Biochemist: The target is a molybdopterin oxidoreductase from Bacillota, possibly just one domain: MKELVCIICPRGCHLKISDNMNVSGNFCPRGAKYAIQELTDPKRTLTSTVKIDSKILRVCPVKSLYPIPKNKILEAMKFVNEIHLKAPIKIGEIVLKDLAGTGVPLVTTREIKE

The starting antibody Fv, numbered sequentially along each chain, is: VH: EVQLVQSGAEVKKPGASVKVSCKASGYTLTEFIFYWVRQAPGQGLEWIGEILLAIDKINFNEKFKSRATLTVDTSTSTAYLELSSLRSEDTAVYYCARPGLAGYWGQGTLVTVSS VL: DIQMTQSPSSLSASVGDRVTITCKASQNIRFALAWFQQKPGKAPKGLIYSASLKASGVPSRFSGSGSGTDFTLTISSLQPEDFATYYCQQYSSTPDTFGQGTKVEIK

What is the site like?

Structural biologist: It combines target loops around Tyr66 and from Ile94 to Pro105 with a helix bearing Phe79 and Glu82. The structures, and every verdict of stronger, weaker or unchanged binding, come from computation rather than measurement.

Biochemist: With the start as our reference, what about heavy-chain Ile55 to His with Gly100 to Arg?

Structural biologist: The pair is predicted to be damaging. In the reference, Ile55 in CDR-H2 rests against target Ile94, and Gly100 in CDR-H3 grazes target Asp98 and Gly101 through Gly103. The candidate cannot be placed reliably, so its contacts are unknown.

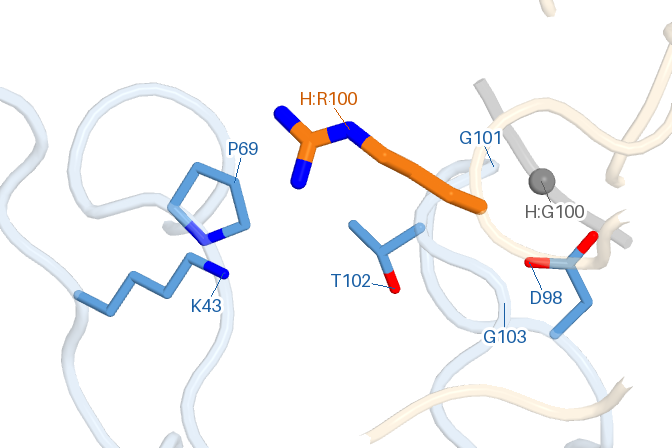
Heavy-chain Gly100 to Arg near target Asp98 and Gly101, with old side chains gray, new ones orange and target residues blue. Each close-up shows one of several predicted models, with close polar atoms joined by dashes; a bond that most other predictions lack is treated as absent in the text.

Biochemist: And heavy-chain Tyr27 to Lys, in CDR-H1?

Structural biologist: This is a poorer predicted binder, with an uncertain placement. The tyrosine has no stable target contact, so the charged replacement may act indirectly, unsettling its own loop.

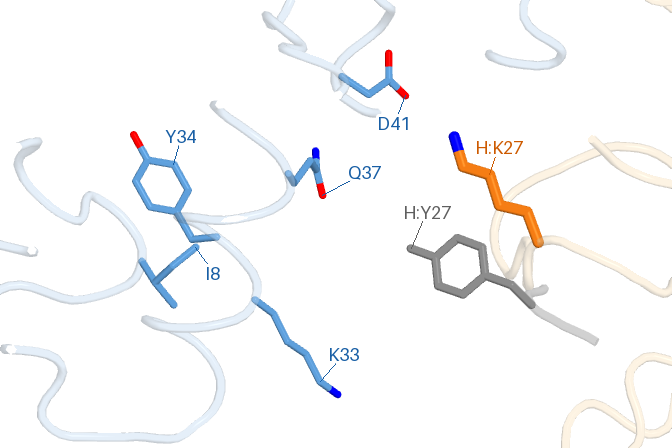
Heavy-chain Tyr27 to Lys, with target Lys33, Tyr34 and Gln37.

Biochemist: What about heavy-chain Leu29 to Ile with Phe32 to Ala, in that same loop?

Structural biologist: Together they are predicted to be damaging. Leu29 makes no consistent contact, but Phe32 lies against target Gly103 and Val104. Losing the ring could matter, though no dependable complex emerges to show it.

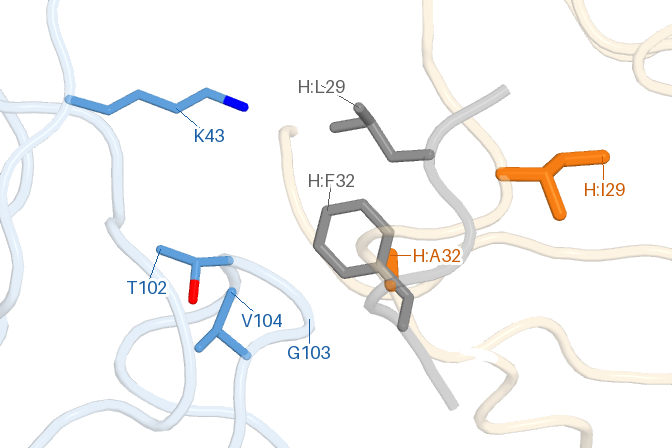
Heavy-chain Leu29 to Ile and Phe32 to Ala, with target Gly103 and Val104.

Biochemist: How does heavy-chain Gly100 to Arg fare with Ala102 to Leu?

Structural biologist: It is a poorer predicted binder. Both small residues skim the target around Gly101. Larger ones may not fit, but their arrangement is unresolved.

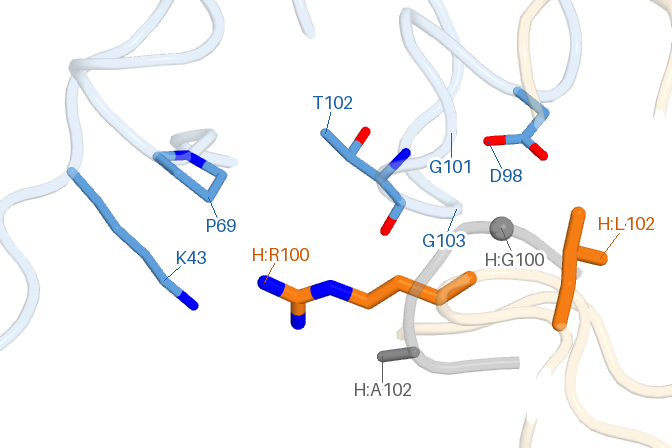
Heavy-chain Gly100 to Arg and Ala102 to Leu, with target Gly101 and Thr102.

Biochemist: And heavy-chain Gly26 to Arg?

Structural biologist: That is predicted to be tolerated, without displacing the reference. Neither residue steadily engages the target from this CDR-H1 position, though elsewhere heavy-chain Ala54 loses contact with target Leu65.

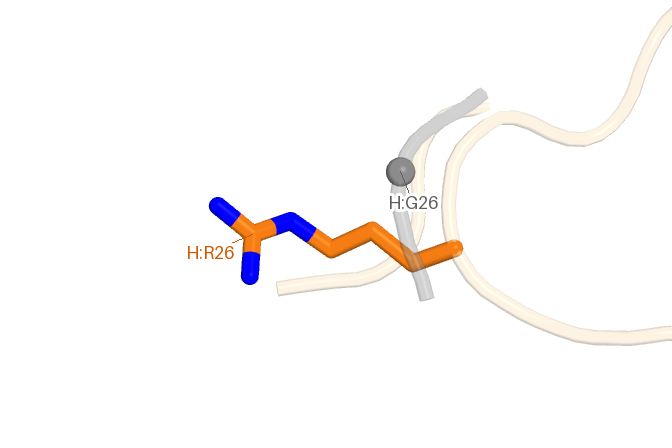
Heavy-chain Gly26 to Arg, with the old binder overlaid on the new pose and no target residue close enough to draw.

Biochemist: What of heavy-chain Tyr27 to Leu with Leu52 to Thr?

Structural biologist: Predicted binding is about the same, so the reference stays. Position 27 still lacks stable contact, and threonine meets target Ile94 as Leu52 does. Heavy-chain Arg98 gains a hydrogen bond to the backbone of target Thr102, without evident net benefit.

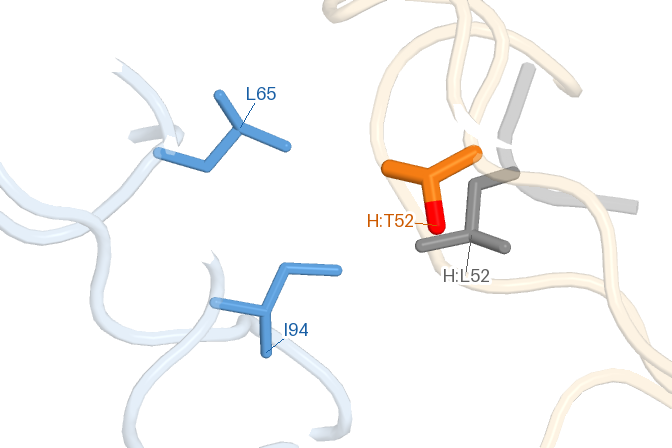
Heavy-chain Leu52 to Thr, with target Leu65 and Ile94.

Biochemist: And heavy-chain Pro99 to Arg, in CDR-H3?

Structural biologist: This candidate is a far better predicted binder and becomes the reference. Proline only brushes target Asp98 and Gly103, whereas arginine lies against target Lys97 and Asp98. Its reach and positive charge plausibly suit the aspartate, outweighing the nearby lysine's like charge and the lost contacts of heavy-chain Leu52 and Ala54 with target Ile94 and Leu65.

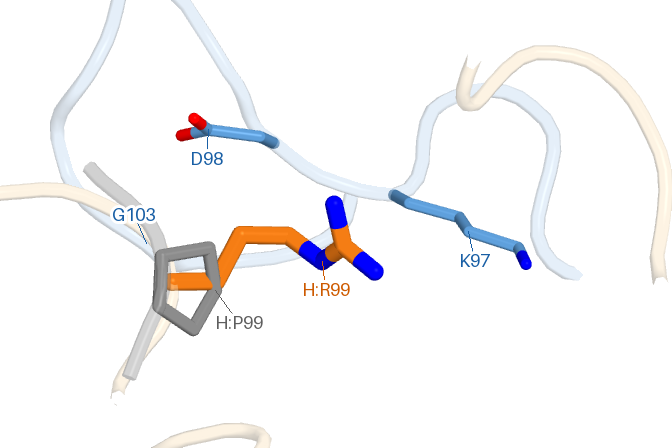
Heavy-chain Pro99 to Arg, with target Lys97, Asp98 and Gly103.

Biochemist: What about heavy-chain Arg98 to Leu with light-chain Asp96 to Ser?

Structural biologist: They are predicted to be severely damaging. Arg98 hardly reaches target Thr102, while Asp96 in CDR-L3 forms a salt bridge with target Lys97. Both charges disappear and no reliable complex results, but neither substitution can be blamed alone.

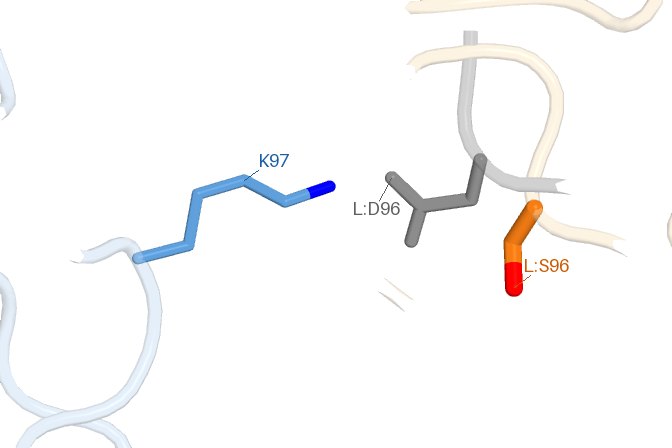
Light-chain Asp96 to Ser, with target Lys97.

Biochemist: And light-chain Phe31 to Met with Tyr91 to Phe?

Structural biologist: That makes a poorer predicted binder. Phe31 in CDR-L1 spans target Phe79, Glu82 and Leu96; methionine keeps only Phe79. Position 91 in CDR-L3 retains target Lys97 but loses Asp98. Sparser packing may explain the decline.

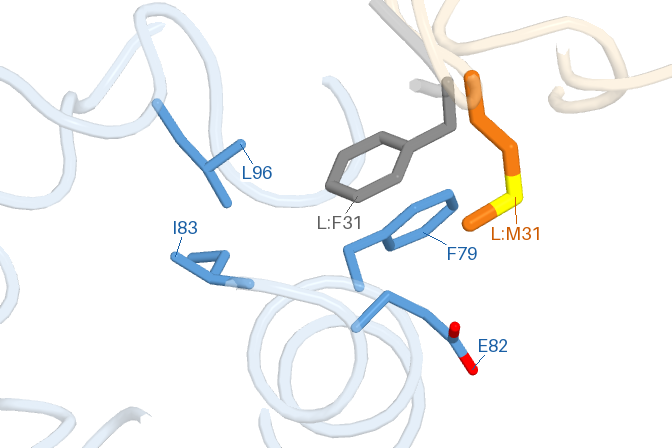
Light-chain Phe31 to Met, with target Phe79, Glu82 and Leu96.

Biochemist: How about heavy-chain Gly100 to Met with light-chain Asp96 to Asn?

Structural biologist: The candidate is a far poorer predicted binder, with no trustworthy placement. Methionine may crowd the target loop that glycine skims, and neutral asparagine cannot keep the salt bridge to target Lys97.

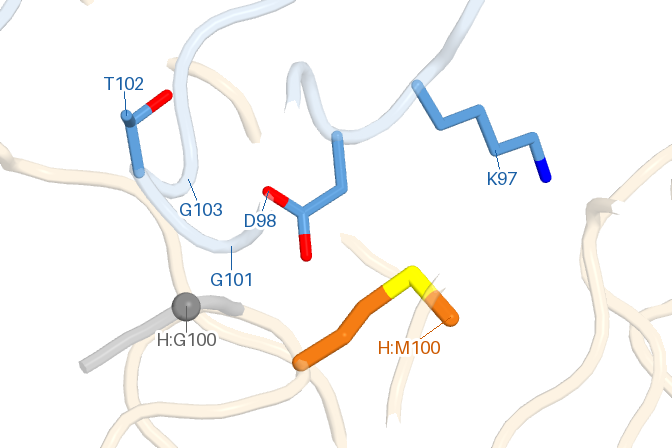
Heavy-chain Gly100 to Met, overlaid on the earlier design's pose, with target Asp98 and Gly101.

Biochemist: What do light-chain Arg30 to Tyr and Ser92 to Tyr do?

Structural biologist: The pair is predicted to be advantageous, and both enter the reference. Arg30 merely grazes the target, whereas Tyr30 rests on target Glu82 and Ile83 and hydrogen-bonds to the His84 backbone. Tyr92 brushes target Val95, where serine has no stable contact, and light-chain Phe31 gains target Ile83. The broad rings probably fill out this edge of the interface.

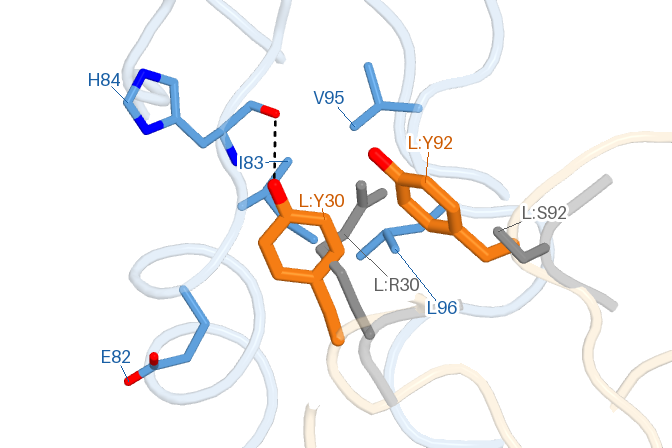
Light-chain Arg30 to Tyr and Ser92 to Tyr, with target Glu82, Ile83, His84 and Val95.

Biochemist: And light-chain Tyr92 to Thr alone?

Structural biologist: It is predicted to be damaging. The faint contact with target Val95 goes, as do heavy-chain Ile33's contact with target Pro105 and light-chain Thr94's hydrogen bond to target Lys97. The ring may help seat the wider interface.

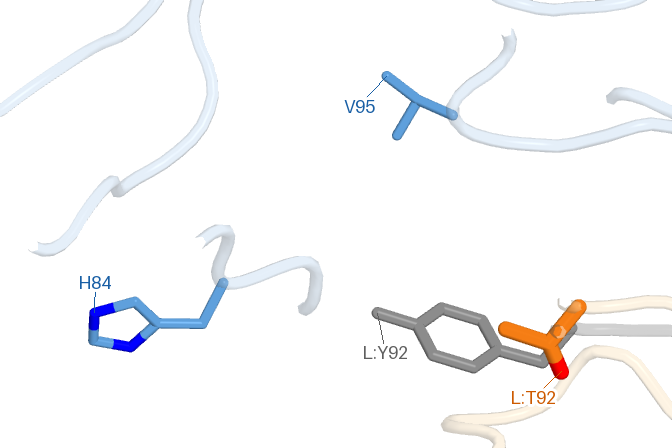
Light-chain Tyr92 to Thr, with target His84 and Val95.

Biochemist: What about heavy-chain Gly100 to Thr?

Structural biologist: Threonine gives a poorer predicted binder. It still skims target Gly101 through Gly103, but no longer Asp98. Alongside the arginine and methionine candidates, this single substitution suggests the loop needs glycine's small size or backbone freedom.

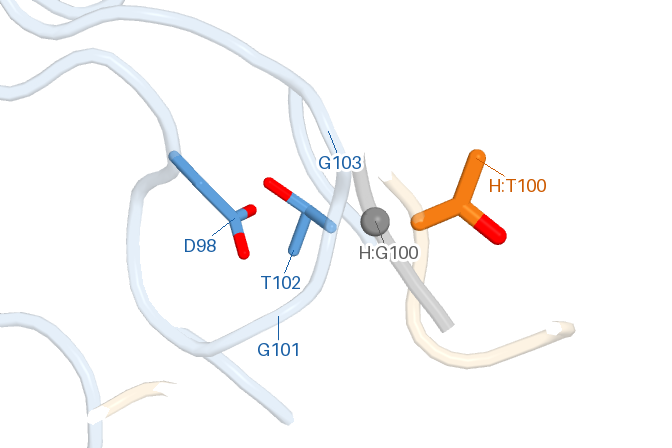
Heavy-chain Gly100 to Thr, with target Asp98 and Gly101 through Gly103.

Biochemist: And heavy-chain Glu50 to Thr with light-chain Tyr30 to Phe?

Structural biologist: That combination is predicted to be highly damaging, leaving the complex uncertain. It removes the CDR-H2 carboxylate that pairs with target Lys97 and the hydroxyl that bonds to the backbone of target His84. Either loss could contribute.

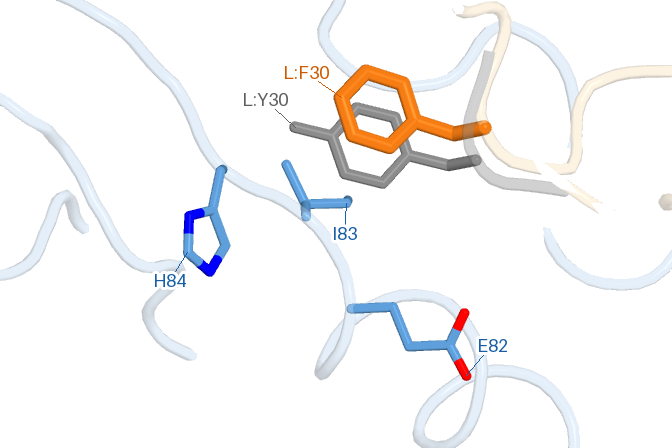
Light-chain Tyr30 to Phe, with target Glu82, Ile83 and His84.

Biochemist: How does heavy-chain Ile33 to Pro fare with light-chain Tyr91 to Phe?

Structural biologist: It is a poorer predicted binder. Ile33 in CDR-H1 touches target Lys97 and Pro105; proline keeps only the latter. Phe91 adds target Asp98, and heavy-chain Thr30 gains a backbone hydrogen bond to target Tyr66. Uncovering the lysine or constraining the loop may outweigh those gains.

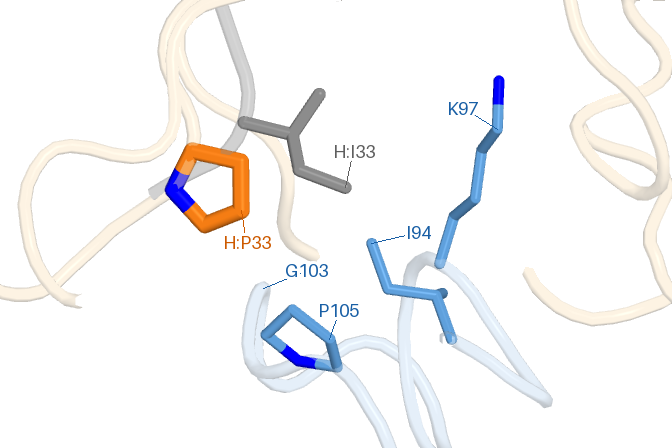
Heavy-chain Ile33 to Pro, with target Lys97 and Pro105.

Biochemist: What about heavy-chain Ile55 to Leu with light-chain Phe31 to Ser?

Structural biologist: This is a better predicted binder and becomes the reference. Leucine preserves the packing against target Leu65 and Ile94. Serine keeps target Phe79 and trades the ring's other contacts for side-chain and backbone hydrogen bonds to target Glu82, plausibly a better match for an acidic residue. Heavy-chain Lys57 and light-chain Tyr92 gain target Ile94 and Leu96, respectively, and heavy-chain Arg99's charge no longer sits close to target Lys97. Neither substitution can take sole credit.

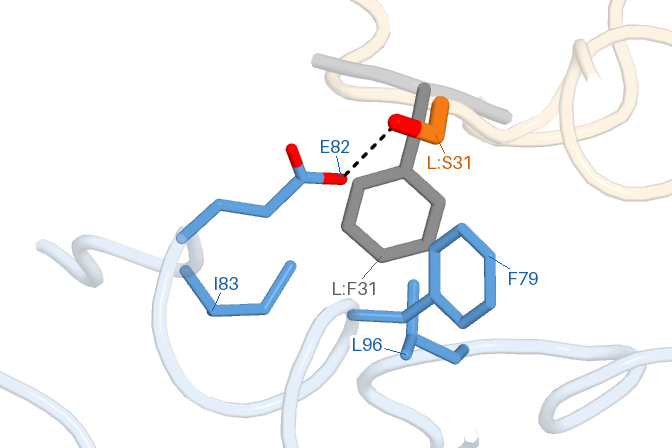
Light-chain Phe31 to Ser, with target Phe79, Glu82 and Leu96.

Biochemist: And light-chain Ala32 to Gln with Asp96 to Ser?

Structural biologist: They are predicted to be tolerated, and the reference stands. Glutamine reaches target Leu96, which alanine does not, while serine gives up the salt bridge to target Lys97. The new contact may compensate, or that bridge may be dispensable here.

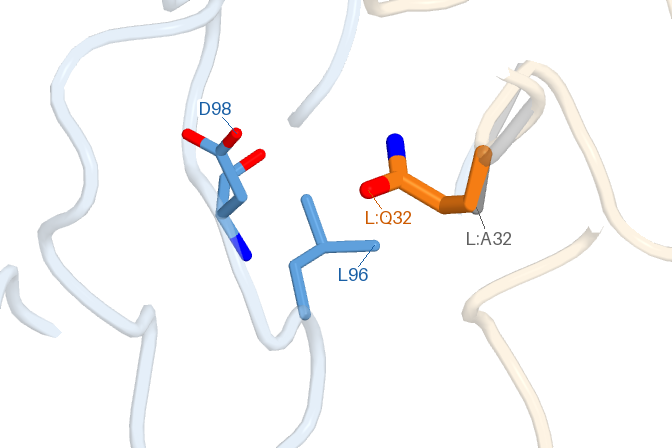
Light-chain Ala32 to Gln, with target Leu96 and Asp98.

Biochemist: What of heavy-chain Ile33 to Pro with light-chain Tyr30 to Phe?

Structural biologist: The pair is predicted to be damaging. Proline contacts target Pro105 instead of Lys97, and phenylalanine lies along target Glu82 through His84 without the hydrogen bond. Heavy-chain Thr30 gains a backbone bond to target Tyr66, but heavy-chain Lys57 loses target Ile94, and heavy-chain Arg99 again presses against the like-charged target Lys97. Several of these shifts could contribute.

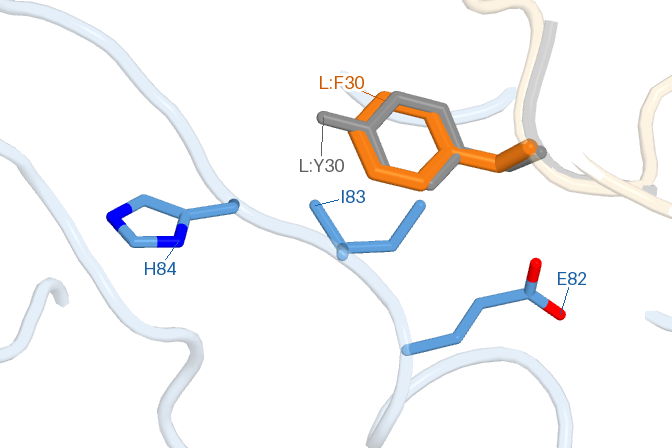
Light-chain Tyr30 to Phe beside target Glu82, Ile83 and His84.

Biochemist: Which design is best overall?

Structural biologist: The one carrying heavy-chain Leu55 and Arg99 with light-chain Tyr30, Ser31 and Tyr92. It is a far better predicted binder than the start, with a confidently modelled interface: VH: EVQLVQSGAEVKKPGASVKVSCKASGYTLTEFIFYWVRQAPGQGLEWIGEILLALDKINFNEKFKSRATLTVDTSTSTAYLELSSLRSEDTAVYYCARRGLAGYWGQGTLVTVSS VL: DIQMTQSPSSLSASVGDRVTITCKASQNIYSALAWFQQKPGKAPKGLIYSASLKASGVPSRFSGSGSGTDFTLTISSLQPEDFATYYCQQYYSTPDTFGQGTKVEIK

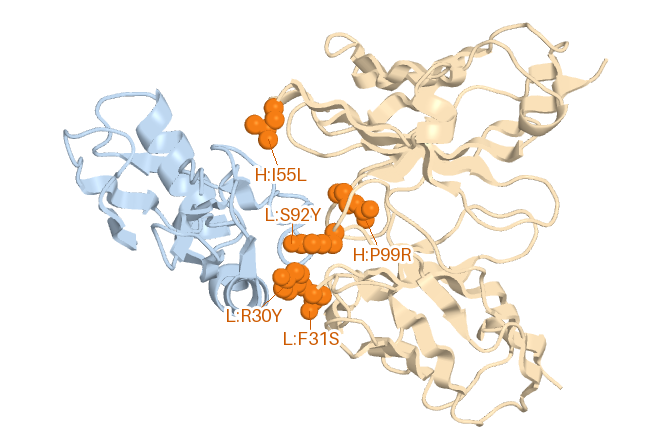
The final complex, with the target pale blue, the binder pale orange and side chains that differ from the start as orange spheres.

Biochemist: So what does this target want from a binder?

Structural biologist: The predictions most clearly favor arginine at heavy-chain 99, against target Asp98, followed by glycine at 100. Around target Lys97, they favor keeping acidic heavy-chain Glu50 and aliphatic Ile33, though that evidence comes from paired substitutions. Light-chain Asp96 supplies another salt bridge, but appears replaceable alongside light-chain Gln32.

Near target Glu82 and His84, they favor hydrogen-bond donors, light-chain Ser31 and Tyr30, again judged in pairs. Aromatic light-chain Tyr92 suits target Leu96, and aliphatic heavy-chain Leu55 covers target Leu65 and Ile94. They argue against larger residues at heavy-chain 100, lysine at heavy-chain 27, threonine at light-chain 92 and, less certainly, proline at heavy-chain 33 or removing the hydroxyls of light-chain Tyr30 and Tyr91.